# Shaping a minibinder against UbiE

The target is UbiE, a bacterial C-methyltransferase of ubiquinone and menaquinone biosynthesis. The site is a mostly helical surface rich in aromatic and aliphatic side chains, and the binder is a 76-residue, four-helix miniprotein.

Target sequence: MLLPTRLLCVARAACPSGNLPMVHIPLDELEARQHELAPPFVEMELLPTGVEAYYALGWLHARGRRARLSRCIPRAIDRGNPPQVVRYRLWEPNEFLQQVAPLLPPGRGLDLACGAGREAVYLADLGWQVVAVDRLPDALERGRELQARYAPDAPPIQWLEADLETDWCPAGSFDIITCFFFLHRPLVQRVSEWLRPGGHFLMETFTTIHRAQFGRPSSEARVLRPGELPTLLPSTMTIRHYDEGWHTRGHTARLWAQRRNSEPPVEWIEGTR

Starting binder: GEDKERRERFIKFIAKLKELFKKGNIEEIKEYMFEKFKKIDPENAEELKELLEEVSKEEIKDLYKIFEKAFKKFKK

Predicted starting complex, target first:
Amino acid sequence: MLLPTRLLCVARAACPSGNLPMVHIPLDELEARQHELAPPFVEMELLPTGVEAYYALGWLHARGRRARLSRCIPRAIDRGNPPQVVRYRLWEPNEFLQQVAPLLPPGRGLDLACGAGREAVYLADLGWQVVAVDRLPDALERGRELQARYAPDAPPIQWLEADLETDWCPAGSFDIITCFFFLHRPLVQRVSEWLRPGGHFLMETFTTIHRAQFGRPSSEARVLRPGELPTLLPSTMTIRHYDEGWHTRGHTARLWAQRRNSEPPVEWIEGTR
Amino acid sequence: GEDKERRERFIKFIAKLKELFKKGNIEEIKEYMFEKFKKIDPENAEELKELLEEVSKEEIKDLYKIFEKAFKKFKK
Repeated sequence: MLLPTRLLCVARAACPSGNLPMVHIPLDELEARQHELAPPFVEMELLPTGVEAYYALGWLHARGRRARLSRCIPRAIDRGNPPQVVRYRLWEPNEFLQQVAPLLPPGRGLDLACGAGREAVYLADLGWQVVAVDRLPDALERGRELQARYAPDAPPIQWLEADLETDWCPAGSFDIITCFFFLHRPLVQRVSEWLRPGGHFLMETFTTIHRAQFGRPSSEARVLRPGELPTLLPSTMTIRHYDEGWHTRGHTARLWAQRRNSEPPVEWIEGTR
Repeated sequence: GEDKERRERFIKFIAKLKELFKKGNIEEIKEYMFEKFKKIDPENAEELKELLEEVSKEEIKDLYKIFEKAFKKFKK
């Protein structure tokens, strides 16, 4: 069971409590494990376990991250011997995914352009059998590390290196497909072919409004025009939710669509006389 | 802006800490660390003093060696 926390311990020796809701990243591992930290807009709390915490605070601030020393040591909640191992994360999967995924029964999932694997690991922890795809080997390696550390008992994730701007297609069909902060318009039209009937597609990425204000992403091809995202869906998909506006990461479009349950099985057609 | 200033202050802190370590006076090193860390977290100054009382020269050496690696990354 993987739960959020803002509490970070950077002690290089044994951390003082295994029963606190915290993440332990020894100071000498902090640079290599930056992908495990909270988003830059979330303030982390450092346990004041030694001078390592003050060094980490300076280093985090120098990198534009928010952090402070904890004034109150959070108390462990004594629940006896719970049947599940509880693990904690500083990092956050996509907020929109966190709103939708718990409403769905787990099945096979496909995370397109998975990056460091936050969404893939989150889905696996919820019980999904995930295939995670990215073109960057270093991102996939960070994803494997993230899975091993935060969800070792979850269903295994299949990490695939592929270029989604080709004619690549996955093996099999899926109950959820996710695509966050990656835009290739032909890909959006193809996802229905990879979904099982009744399967779900979730997408979020930046709009032209975001790029106009912040100058990034650097390419106009990587941002959605107002109202554009729903127009990219094939007719086999219906919209469950769509909105554009200022969200967690900036001005983004968010889409939840579902594949229609419209066709009889092919073998039934072939078997009828 | 503020991120650039914080980065520059951190780089200067690491360079100075290494310089003070080579000179060998543990109490000067602790005083410098106290003044810099107190600016980051003034409300915990007494706790910081207590932590620094137990810091050895070997611990300071290990800590700035970690930051030497990060310091090289900041300069790039």

All structures and binding effects here come from prediction, not laboratory measurement. Each design is built on and compared with the template, the best design so far. Changes are always in the binder.

## 1. Phenylalanine 37 to tyrosine, leucine 63 to isoleucine

Predicted binding strength seems far lower than for the template. Binder Phe37, in helix 2, originally rests against target Tyr54 and Tyr55, and Leu63, in helix 4, also meets Tyr55. The variant cannot be placed reliably, so the added hydroxyl and the altered branching both remain suspects.

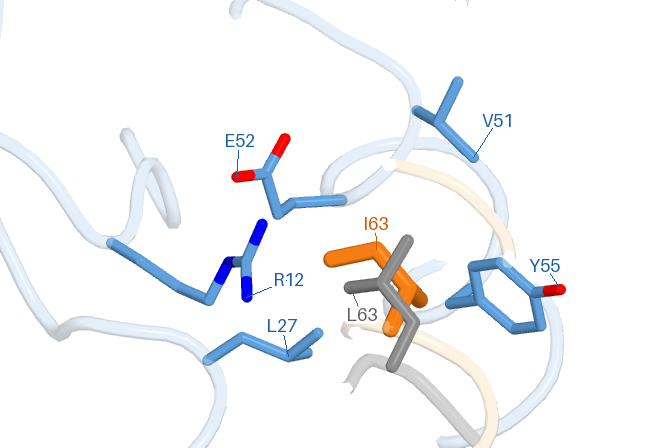
Leucine 63 to isoleucine near target Val51, Glu52 and Tyr55, with the old side chain gray, the new one orange and target residues blue. Each close-up shows one of several predicted models, with close polar atoms joined by dashes; a bond that most other predictions lack is treated as absent in the text.

## 2. Asparagine 44 to alanine, phenylalanine 67 to tyrosine

With these changes, the modelled complex is much weaker, and its arrangement is uncertain. Binder Asn44, in a loop, only grazes the target, whereas Phe67, in helix 4, lies against target Leu27, Tyr55 and Trp59. A hydroxyl may suit that hydrophobic patch poorly, though neither change is tested alone.

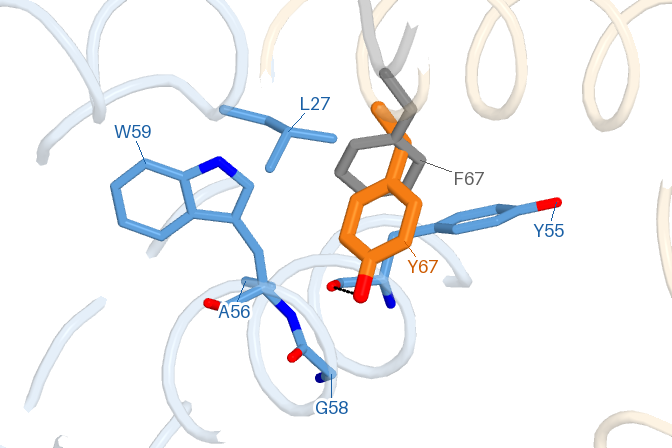
Phenylalanine 67 to tyrosine beside target Leu27, Tyr55 and Trp59.

## 3. Phenylalanine 67 to methionine, lysine 69 to arginine

This variant looks, in prediction, like neither a better nor a worse binder, so the template stays. Binder Met67 keeps the ring's partners, target Leu27, Tyr55 and Trp59, suggesting that a flexible nonpolar chain can substitute here. Nearby, Arg69 loses the lysine's faint contact with target Glu31, while binder Leu63 gains target Val51.

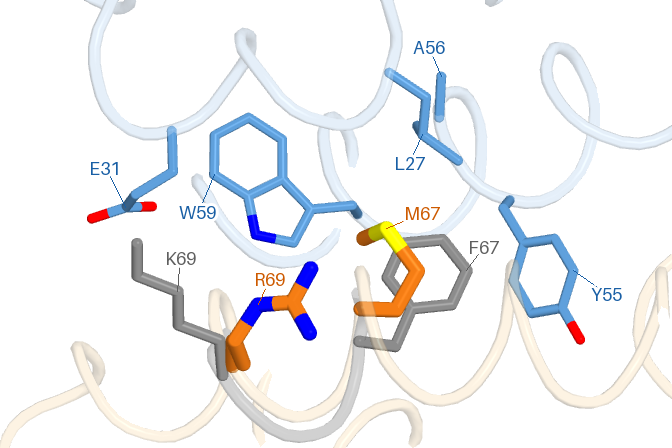
Phenylalanine 67 to methionine and lysine 69 to arginine, with target Leu27, Glu31, Tyr55 and Trp59.

## 4. Phenylalanine 13 to methionine, phenylalanine 37 to leucine

The binder with these changes is predicted to underperform the template badly. Both original rings contact target Tyr55, Phe13 from helix 1 and Phe37 from helix 2. The replacements are hydrophobic but lack a flat aromatic face, and no dependable binding geometry emerges.

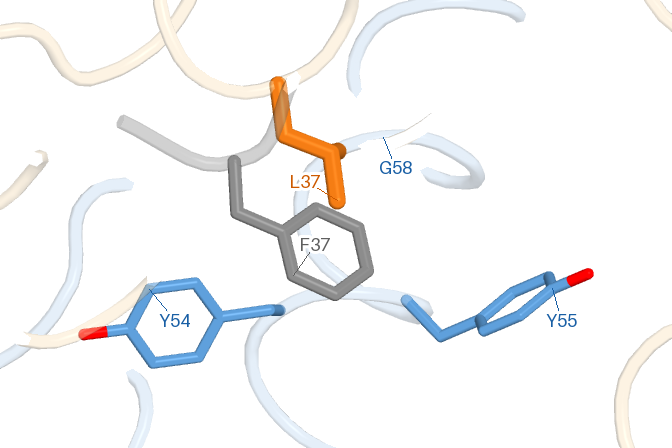
Phenylalanine 37 to leucine beside target Tyr54, Tyr55 and Gly58.

## 5. Phenylalanine 13 to methionine

With this change alone, the binder's hold is expected to loosen sharply, again without a trustworthy placement. The ring may be needed against target Tyr55, or to brace the binder's own core. A substitution tolerated at position 67 does not transfer to position 13.

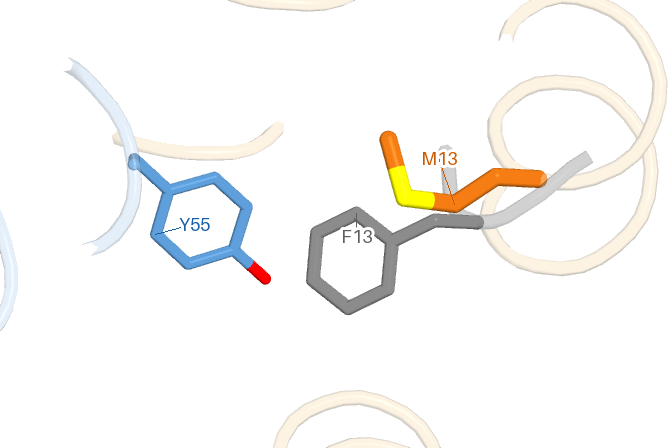
Phenylalanine 13 to methionine beside target Tyr55.

## 6. Phenylalanine 10 to asparagine, phenylalanine 74 to tyrosine

Computed binding strength falls far below the template's, and the binder's position becomes unclear. In the template, Phe10 of helix 1 covers target Gly58, Trp59 and Ala62, and Phe74 of helix 4 meets target Ala62 and Arg63. A small polar amide seems a poor cover for that surface, but Tyr74 may share the blame.

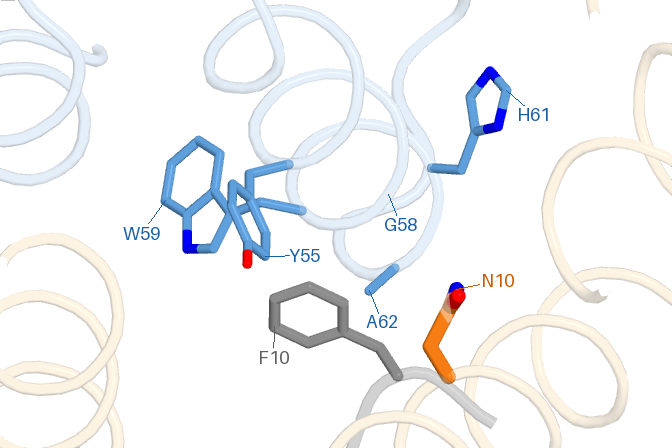
Phenylalanine 10 to asparagine, overlaid on the template's pose, near target Gly58, Trp59 and Ala62.

## 7. Leucine 63 to valine, phenylalanine 67 to tryptophan

When these changes are introduced, the predicted complex is far weaker. Both original side chains touch target Tyr55. Valine shortens one and tryptophan enlarges the other, so a gap or crowding is plausible, but the modelled placement is too uncertain to tell.

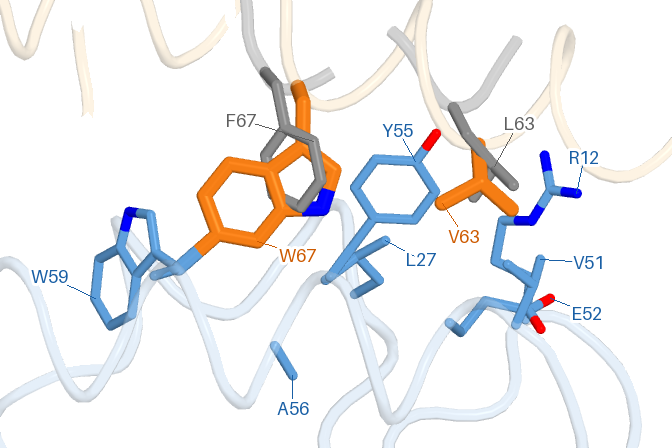
Leucine 63 to valine and phenylalanine 67 to tryptophan, with target Leu27, Val51, Tyr55 and Trp59.

## 8. Isoleucine 40 to phenylalanine

This variant looks like a better binder in the prediction and becomes the template. Binder Ile40, in helix 2, reaches target Leu57, while Phe40 spreads across Tyr54, Leu57, Gly58 and His61. Glycine has no side chain, which probably leaves room for a ring to lie against the target helix. The gain comes despite a lost salt bridge between binder Lys73 and target Glu31.

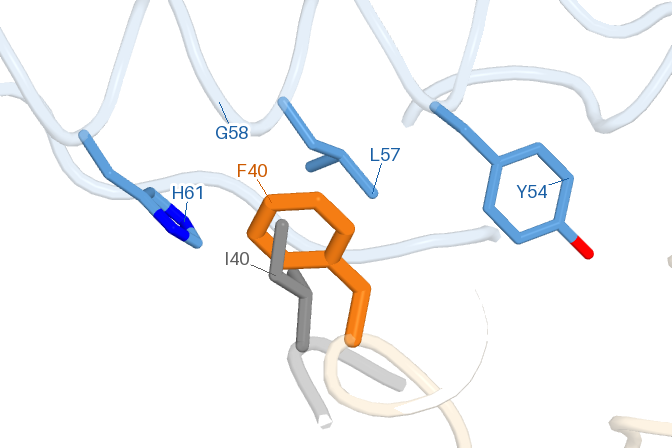
Isoleucine 40 to phenylalanine among target Tyr54, Leu57, Gly58 and His61.

## 9. Phenylalanine 37 to leucine

The binder with this change is computed to fall far short of the template. There, Phe37 spans target Val51, Tyr54 and Tyr55, whereas the leucine variant finds no convincing position. This isolated change suggests that hydrophobicity is insufficient, and that the ring's size or shape matters.

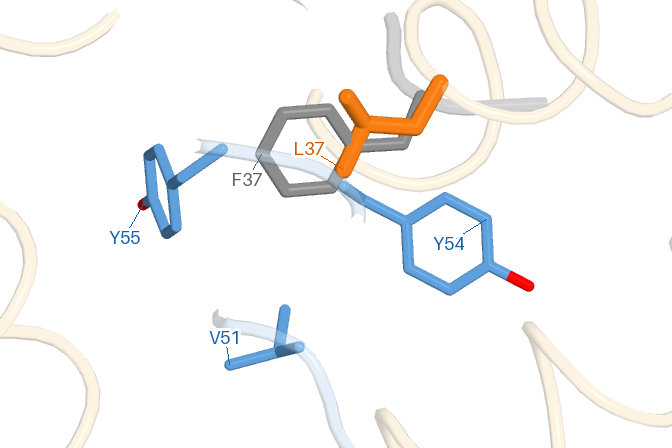
Phenylalanine 37 to leucine beside target Val51, Tyr54 and Tyr55.

## 10. Arginine 6 to valine

Once valine is present, the predicted hold loosens greatly and the docking becomes unreliable. Binder Arg6, in helix 1, lies against target His61. Valine is shorter, uncharged and less favorable in helices, and the contacts do not reveal which difference counts.

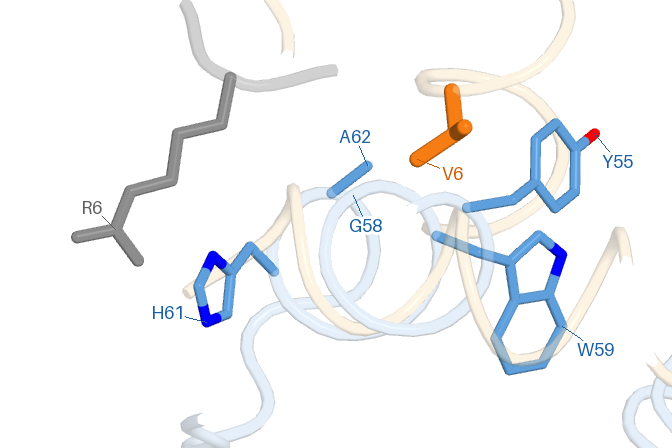
Arginine 6 to valine, overlaid on the template's pose, near target Gly58, His61 and Ala62.

## 11. Aspartate 3 to proline, alanine 70 to methionine

Predicted binding strength is higher than for the template, and both changes are carried forward. Binder Ala70, in helix 4, only skims target Glu31, Tyr55 and Trp59, while Met70 settles against Leu27, Leu30, Tyr55 and Trp59. At the start of helix 1, Pro3 stays peripheral, brushing target Ala62 and losing a faint contact with Gly64. Filling hydrophobic space is an attractive explanation, but the two contributions cannot be separated.

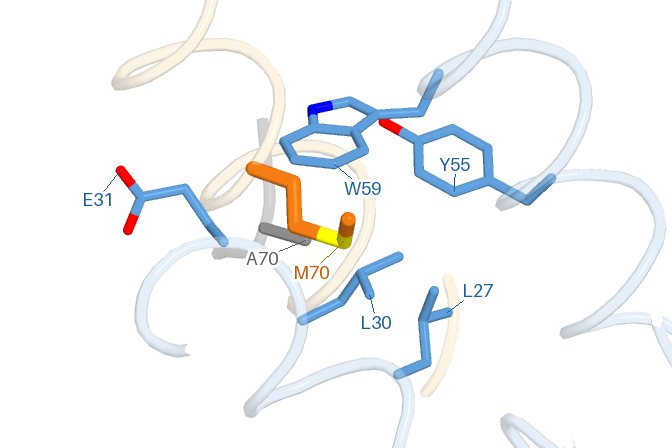
Alanine 70 to methionine among target Leu27, Leu30, Tyr55 and Trp59.

## 12. Phenylalanine 37 to leucine, phenylalanine 67 to tyrosine

With this pair, the computed complex is much weaker. Binder Leu37 keeps target Tyr54 and Tyr55 but loses Val51. Tyr67 gives up target Leu27, while touching Tyr55 and Trp59 and hydrogen bonding to their backbone. Binder Phe10 and Ile14 slip off Tyr55 as Met33 and Leu63 meet it. An added hydrogen bond evidently does not guarantee a better interface.

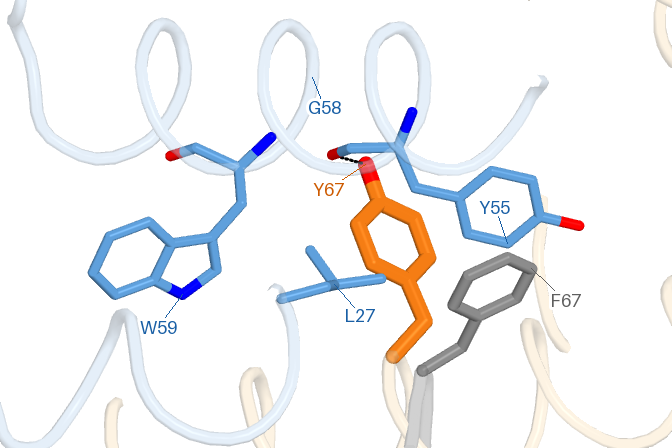
Phenylalanine 67 to tyrosine near target Leu27, Tyr55, Gly58 and Trp59.

## 13. Arginine 6 to valine, leucine 51 to glutamate

This variant looks like a far worse binder in the model, with no credible placement. It replaces the arginine at target His61 and puts a charge where binder Leu51, in helix 3, meets target Gly50. Valine 6 is already damaging alone, so little can be concluded about the glutamate.

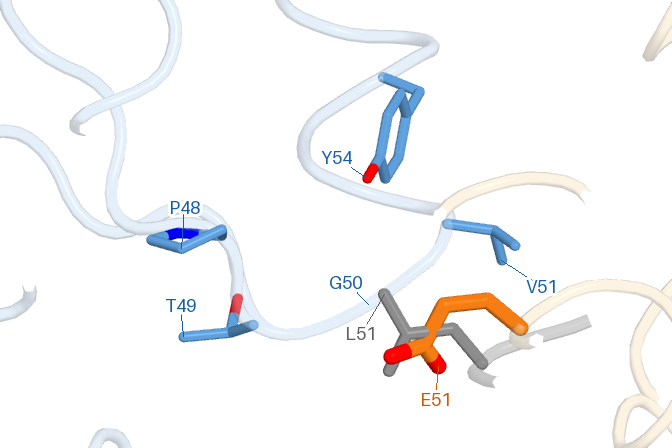
Leucine 51 to glutamate near target Gly50, Val51 and Tyr54.

## 14. Leucine 51 to glutamate, phenylalanine 67 to tyrosine

The binder with these changes is predicted to underperform the template. Glu51 only brushes target Gly50, Val51 and Tyr54, and Tyr67 makes no steady contact where phenylalanine meets target Leu27 and Tyr55. Binder Phe10, Ile14 and Met70 lose Tyr55, although Met33 and Leu63 gain it. Both changes add polarity at hydrophobic contacts, so either could be responsible.

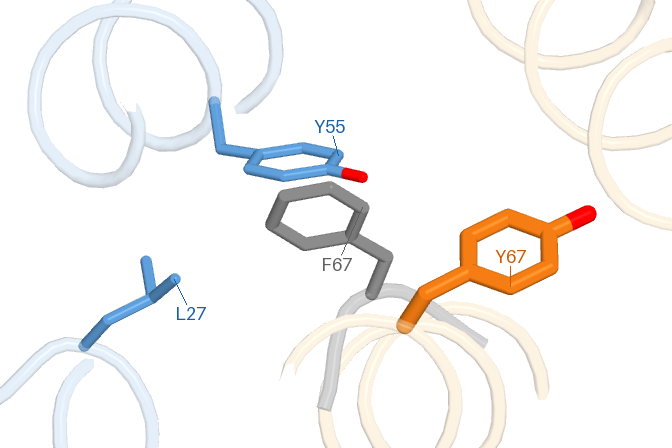
Phenylalanine 67 to tyrosine near target Leu27 and Tyr55.

## 15. Phenylalanine 37 to leucine

With leucine here, the hold is again expected to loosen sharply. Binder Leu37 retains target Tyr54 but loses Val51 and Tyr55, and neighboring Phe40 loses Tyr54. Binder Leu63 gains target Val51, and Glu43 forms a salt bridge with target Arg71, without making up the loss. The ring at 37 probably supports its neighbor's packing as well as its own.

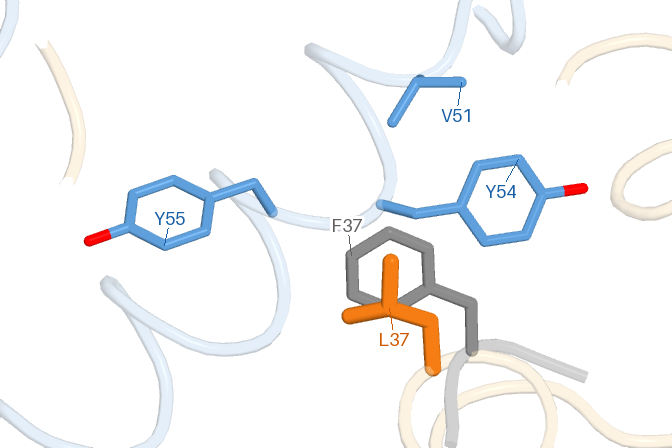
Phenylalanine 37 to leucine with target Val51, Tyr54 and Tyr55.

## What this target wants

The best binder is design 11, which changes aspartate 3 to proline, isoleucine 40 to phenylalanine and alanine 70 to methionine. It is predicted to bind far better than the start, with a confidently modelled interface.

Final binder: GEPKERRERFIKFIAKLKELFKKGNIEEIKEYMFEKFKKFDPENAEELKELLEEVSKEEIKDLYKIFEKMFKKFKK

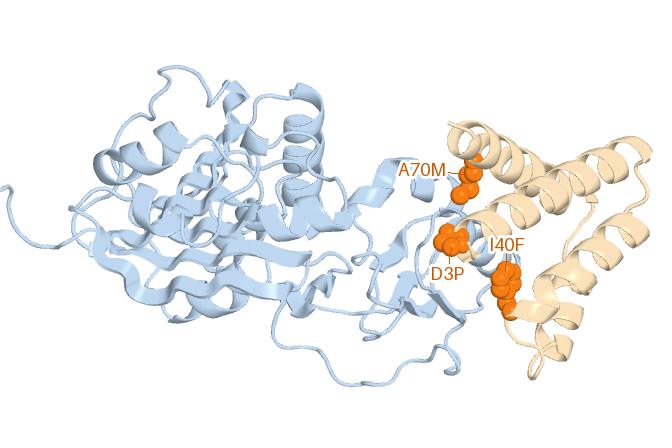
The whole final complex, with the target pale blue, the binder pale orange and the side chains that differ from the start as orange spheres.

The predictions favor enclosing target Tyr55 with nonpolar side chains, here binder Phe10, Phe13, Ile14, Phe37, Phe67 and Met70. They favor phenylalanine at 13 and 37, another at 40 across target Tyr54 to His61, and arginine retained at 6. Methionine at 70, tested only alongside Pro3, reaches the patch around target Leu27 and Trp59. Position 67 accepts phenylalanine or, alongside Arg69, methionine.

The clearest things to avoid are methionine at 13, leucine at 37 and valine at 6. Added polarity at 10, 37, 51, 67 or 74, tryptophan at 67 and beta-branched residues at 63 also fare poorly, though they are tested only in pairs. Overall, the predictions reward close nonpolar coverage more than extra salt bridges or hydrogen bonds.